Interviewer: The target is the bacterial UPF0102 protein HMPREF9081_1532.

Its sequence is: MSNKAIGNRGETCAAEYLRRQGYRILACNYRTKIGEIDIIADDHGTLVFIEVKTRRSVRCGTPAEAVHYRKQQKIIQTAYWYLRAHHMESCLCRFDVLEVYAMNDGWKIHQIKAAFEA

The starting minibinder is: MKIKLSKSEVRRFVRRARRYFREYRRRGRSSVEARQYRTAARILLFLAALNGDLAASLIEALE

Folding the sequences together gives this model.
């Protein structure tokens, strides 16, 4: 499997994982002039804006990499556009990071809920 | 980002943010559930404010 194919499979795996957890996927790869959000999902009435980080080499238990402040701000600003465009300004919201690890026998997902805030 | 809202929209957003901050405090401030209320309230205030400094002042006063 090529490096590009691994990255694409990581985002697909993240979306499948979220669906199995009961989330409804609202958008993938949502782009604006300001930035982009990998996945936007509905978790039982809460809007969740999700950054997917795919890793090819992993040790279980390795601390999650932080999303840099500038990237966080771009995600937050992109979320403002989404909320305005869909008239969802009053929804409960959360910003998550999903770490997707390529393992020898499949994929492992580590979800960090409320990884950063507005 | 600058968003132009009517006076009634601004009042509505601020009123909703106040309610969400009360929920955040009532739930003990630390849980993922509580922080969802804080995040929603901060977003409402940022959208209601004309600049980031005003939003920060409102957040500090109401949170």
């Amino acid at each position: 499997m090529s490096n590009k194919a691994i990255g694409n499979r990581g985002e697909t795996c993240a979306a499948e994982y979220l669906r199995r957890q009961g989330y409804r996927i609202l958008a993938c790869n949502y782009r604006t002039k300001i930035g982009e959000i990998d996945i936007i999902a509905d978790d039982h009435g809460t809007l969740v804006f999700i950054e997917v980080k795919t890793r090819r080499s992993v040790r279980c238990g390795t601390p999650a990499e932080a999303v840099h402040y500038r990237k966080q701000q771009k995600i937050i600003q992109t979320a403002y556009w989404y909320l305005r465009a869909h008239h969802m300004e009053s929804c409960l919201c959360r910003f998550d990071v999903l770490e997707v690890y390529a393992m020898n026998d499949g994929w492992k997902i580590h979800q960090i809920k409320a990884a950063f805030e507005a | 980002m600058k968003i132009k809202l009517s006076k009634s929209e601004v009042r509505r957003f601020v009123r909703r943010a106040r309610r969400y901050f009360r929920e955040y405090r009532r739930r003990g401030r630390s849980s993922v559930e509580a922080r969802q209320y804080r995040t929603a309230a901060r977003i409402l205030l940022f959208l209601a404010a004309l600049n980031g400094d005003l939003a920060a002042s409102l957040i500090e006063a109401l949170e």

Where do they meet?

Designer: Every structure and binding effect here is computed, not measured. The binder's second helix lies across target Tyr80, Leu83, Leu92, Cys93 and Phe95, a largely nonpolar patch bordered by charged Arg84, Glu89, Arg94 and Glu117.

Interviewer: Does binding rise after T39N and R42M?

Designer: No, predicted binding falls. In the second helix, binder Asn39 gains hydrogen bonds to the target backbone, but Met42 loses arginine's salt bridge to target Glu117 and hydrogen bond to Ala118. Those losses may outweigh the gain.

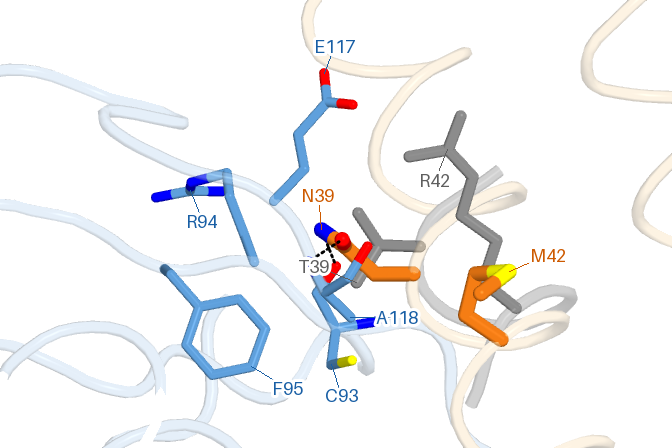
T39N and R42M near target Cys93, Phe95, Glu117 and Ala118, with old side chains gray, new ones orange and target residues blue. Throughout, dashed lines are the polar contacts of just the one model drawn; only those that persist from model to model count as bonds in the text.

Interviewer: Do Q36Y and I43W compromise recognition?

Designer: Yes, predicted recognition suffers badly, with no reliable placement of the mutant. Binder Gln36 normally hydrogen-bonds to target Thr46 and Arg94, while binder Ile43 nestles among target Tyr80, Leu83 and Phe95. Large rings may not fit.

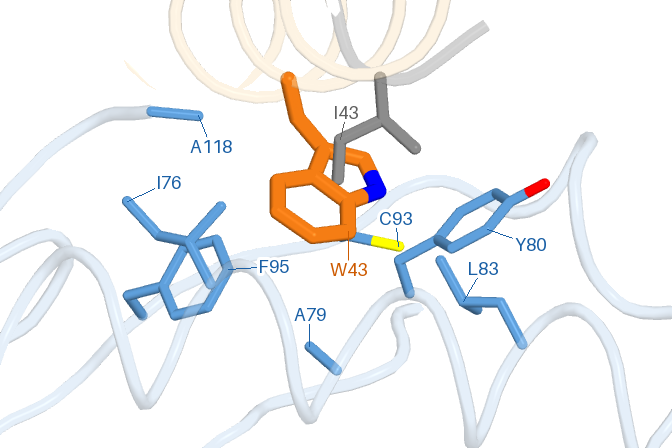
I43W among target Tyr80, Leu83, Cys93 and Phe95.

Interviewer: How do Y37R and A56E affect affinity?

Designer: Predicted affinity hardly changes. Binder Arg37 rests against target Leu92 as tyrosine does, perhaps through its hydrocarbon stem. Binder position 56, in the third helix, makes no lasting contact either way.

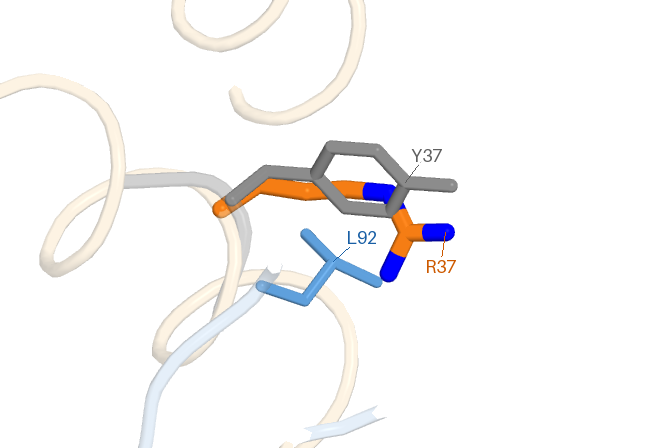
Y37R beside target Leu92.

Interviewer: Might the T39S, L44V mutant bind more poorly?

Designer: Yes, much poorer binding is expected. Binder Ser39 hydrogen-bonds to target Ala118 but gives up threonine's packing against Cys93 and Phe95. Binder Val44 scarcely reaches target Glu89, which leucine contacts. Shortening both side chains probably loosens the fit.

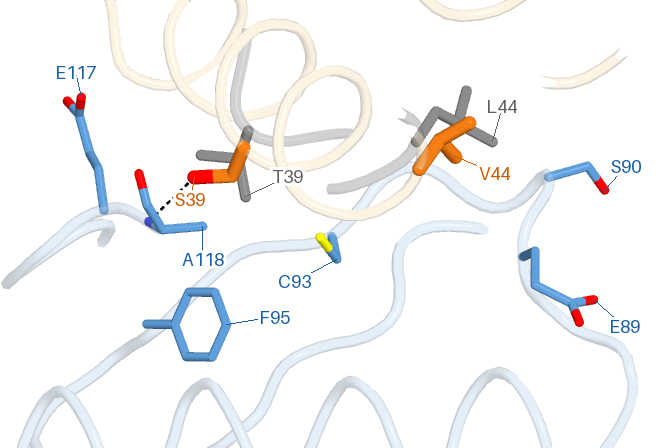
T39S and L44V near target Glu89, Cys93, Phe95 and Ala118.

Interviewer: With R16N, Y20I and T39H, would binding get stronger?

Designer: No, it is predicted to weaken sharply, leaving the binding geometry uncertain. The edits replace first-helix residues that touch target Ser90 and Leu92, and put a ring where binder Thr39 meets target Cys93 and Phe95. Their effects cannot be separated.

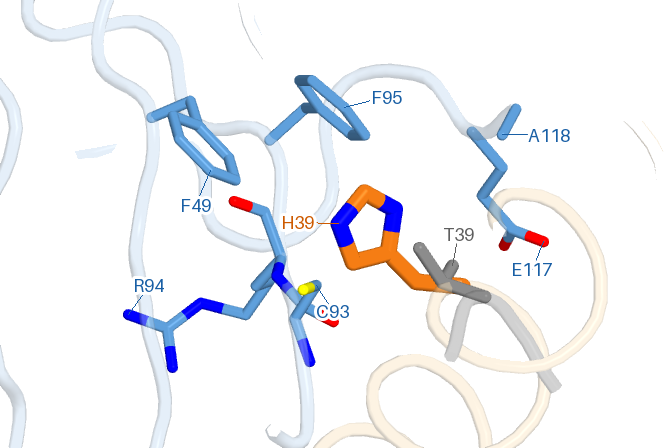
T39H, laid onto the earlier design's pose, near target Cys93, Arg94 and Phe95.

Interviewer: Tell me whether L5F and V32P improve affinity.

Designer: No, predicted affinity drops steeply, and no convincing complex emerges. Binder Leu5, in the opening loop, ordinarily touches target Arg84, and binder Val32 touches target Lys113. Proline lacks a backbone amide hydrogen and may disturb the second helix.

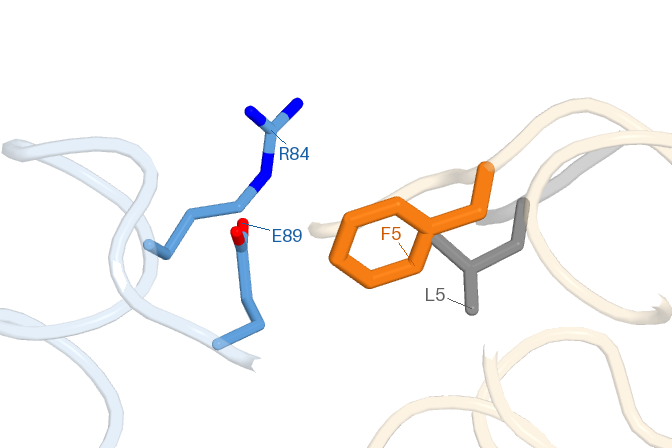
L5F near target Arg84 and Glu89.

Interviewer: Does binding rise after E9D, R12E and V32P?

Designer: No, predicted binding falls heavily, again without a dependable arrangement. Binder Glu9 and Arg12 have no persistent target contacts in the working design, so suspicion falls on the recurring proline, though it is not isolated.

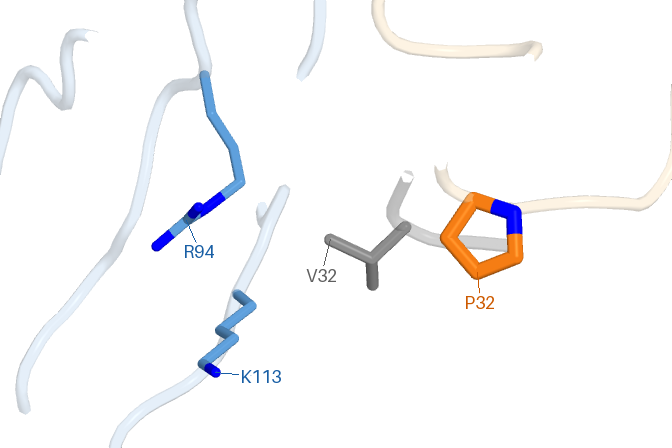
V32P near target Arg94 and Lys113.

Interviewer: Do V32Y and R35F compromise recognition?

Designer: Yes, severely in the prediction, and the mutant's position is unresolved. Phenylalanine cannot reproduce binder Arg35's salt bridge to target Glu117 or its hydrogen bond to Ala114. Tyrosine may also crowd target Lys113.

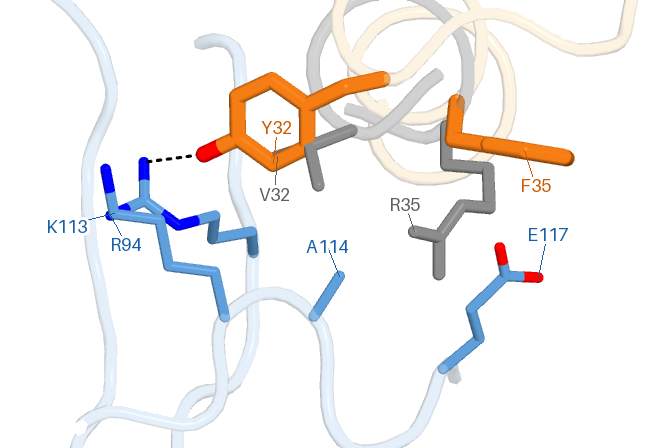
V32Y and R35F near target Lys113, Ala114 and Glu117.

Interviewer: What do L5K and F13N do to affinity?

Designer: No discernible effect is predicted. These positions lose their contacts with target Arg84 and Glu89, while binder Leu44 and Leu47 pick up target Ser90 and Arg84, respectively, which may compensate.

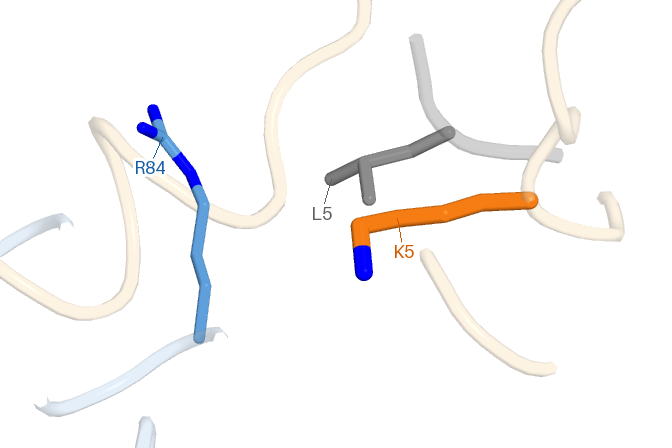
L5K beside target Arg84.

Interviewer: Might the Y37R, F46D mutant bind more poorly?

Designer: No, similar binding is expected. Binder Arg37 again keeps contact with target Leu92. Binder Asp46 lies against target Tyr80, as phenylalanine does, and adds a hydrogen bond, suggesting that a ring is dispensable here. The working design is still the starting sequence.

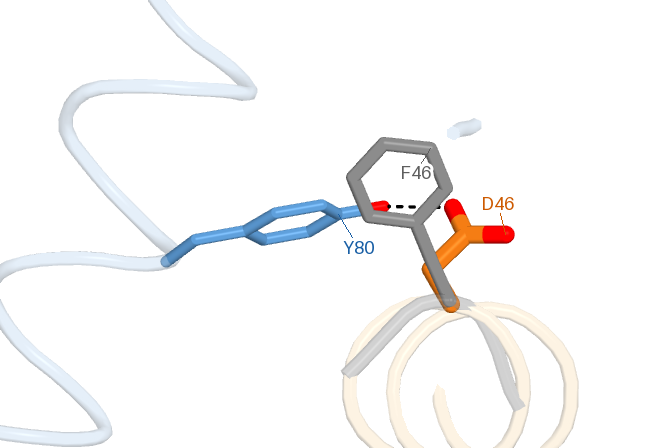
F46D beside target Tyr80.

Interviewer: If the binder carried Q36E and F46N, would binding get stronger?

Designer: Yes, it is predicted to strengthen. Binder Glu36 turns glutamine's hydrogen bond with target Arg94 into a salt bridge and keeps the bond to target Thr46. Binder Asn46 adds a hydrogen bond to target Tyr80. Since aspartate makes that bond too without evident benefit, charge pairing seems the likelier explanation, but neither edit appears alone. Both enter the working design.

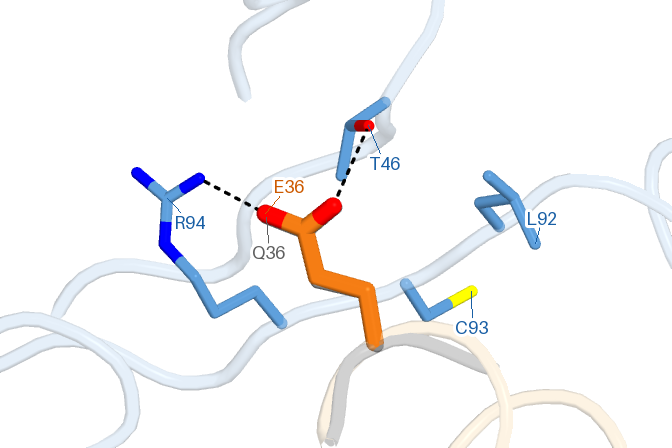
Q36E near target Thr46 and Arg94.

Interviewer: Tell me whether adding I3L, Y20W and A40S improves affinity.

Designer: Yes, predicted affinity improves. Binder Trp20 gives up tyrosine's hydrogen bond to target Ser90 but spreads across Ser90, Cys91 and Leu92. Binder Ser40 retains contact with target Leu92, and its hydroxyl bonds to the Cys93 backbone. Binder Leu3 trades target Trp81 for Tyr80, keeping Arg84. Meanwhile, binder Thr39 shifts from target Cys93 and Phe95 to Glu117 and Ala118. Broader loop coverage and a satisfied backbone group could both help. All three edits join the working design.

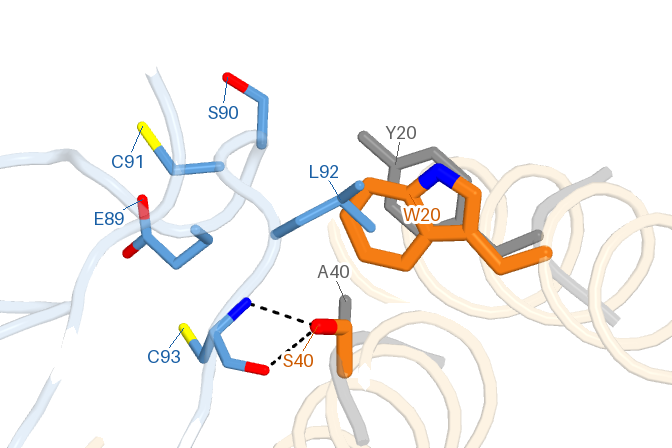
Y20W and A40S near target Ser90, Cys91, Leu92 and Cys93.

Interviewer: Does binding rise after L3W, R35L and T39W?

Designer: No, predicted binding falls a long way. Binder Trp3 finds target Trp81, Arg84 and Ala85, and binder Trp39 finds target Arg94 and Phe116, but threonine's hydrogen bond to target Ala118 disappears. Target Glu117 also loses its contact with binder position 35 and its salt bridge with binder Arg42. Added bulk seems a poor substitute for those polar partners.

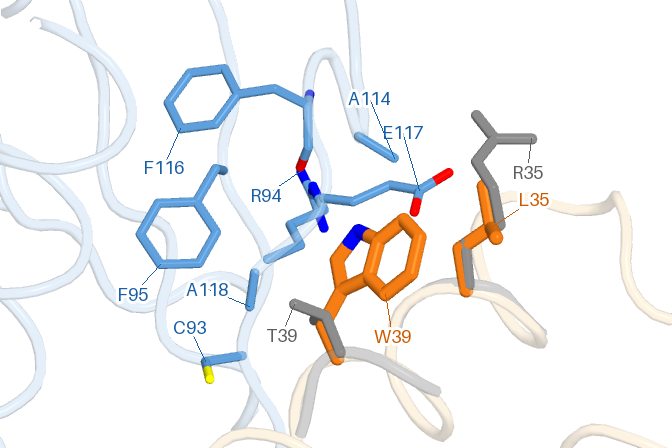
T39W and R35L near target Arg94, Ala114, Phe116 and Glu117.

Interviewer: Do R35K and A48V compromise recognition?

Designer: No, predicted recognition is essentially unaffected. Binder Lys35, long and positive like arginine, preserves the contacts with target Ala114 and Glu117. Neither residue at binder position 48 consistently touches the target.

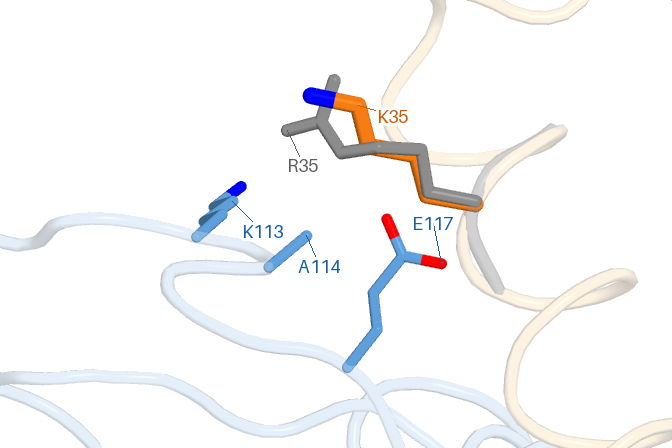
R35K near target Lys113, Ala114 and Glu117.

Interviewer: How does pairing M1P with R35K affect affinity?

Designer: Computed affinity stays about level. Lysine again stands in for arginine, while the binder's first residue moves from target Trp81 to target Ile34, suggesting an adaptable tip.

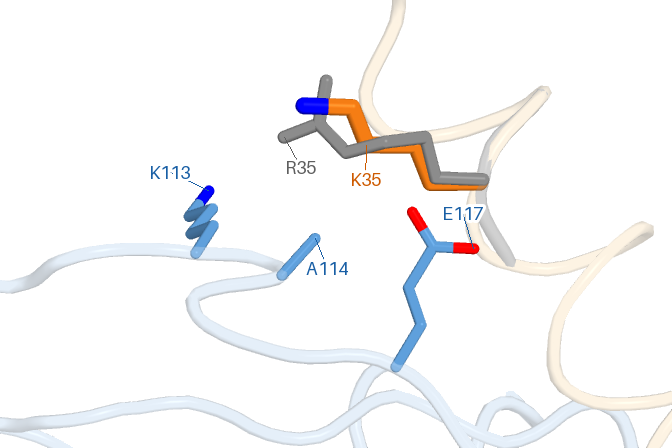
R35K beside target Ala114 and Glu117.

Interviewer: Might the M1P, K4A mutant bind more poorly?

Designer: No, comparable binding is expected. Here binder Pro1 keeps methionine's contact with target Trp81. Binder position 4 hydrogen-bonds to target Arg84 through its backbone, which alanine supplies just as lysine does.

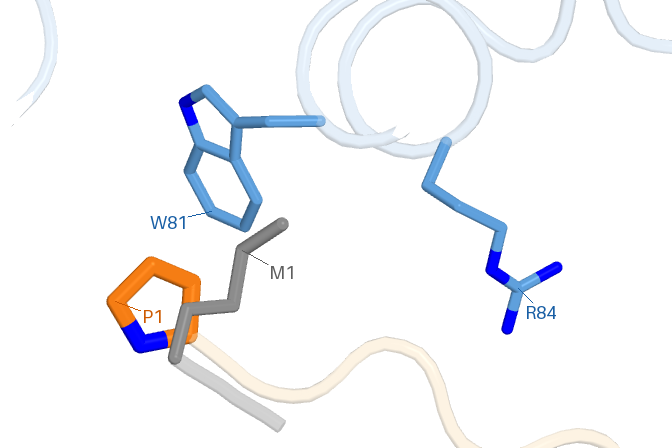
M1P near target Trp81 and Arg84.

Interviewer: Which design is best overall?

Designer: The working design carrying I3L, Y20W, Q36E, A40S and F46N. It is predicted to bind far better than the start, with a confidently modelled interface.

Its sequence is: MKLKLSKSEVRRFVRRARRWFREYRRRGRSSVEAREYRTSARILLNLAALNGDLAASLIEALE

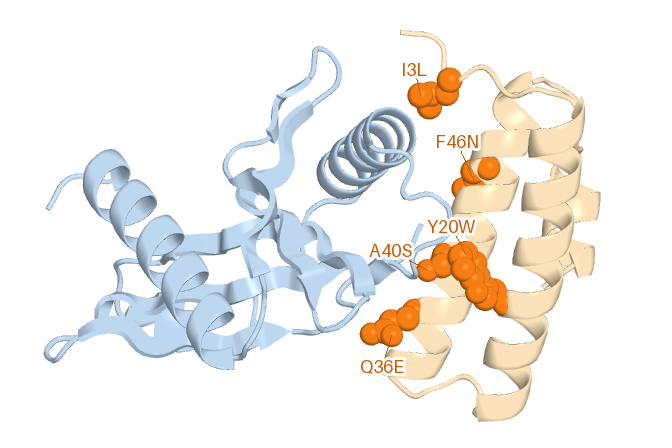
The whole final complex, with the target pale blue, the binder pale orange and side chains that differ from the start as orange spheres.

Interviewer: What does this target want from a binder?

Designer: The predictions favor a helix with a snug center and complementary charges around it, though grouped edits leave individual contributions uncertain. Binder Ile43 fills the nonpolar patch, while Thr39 and Ser40 offer small hydroxyl-bearing side chains to the target backbone. An acid at binder position 36 pairs with target Arg94, and positive residues at binder positions 35, 38 and 42 face target Glu117. A broad aromatic at binder position 20 covers the target's Ser90 to Leu92 loop, and a small polar residue at binder position 46 suits target Tyr80.

The binder's tip and position 37 look tolerant. The predictions disfavor mutants that put proline at binder position 32, bring rings into 36, 39 or 43, shorten 39 and 44 together, or remove the positive charge at 35 or 42.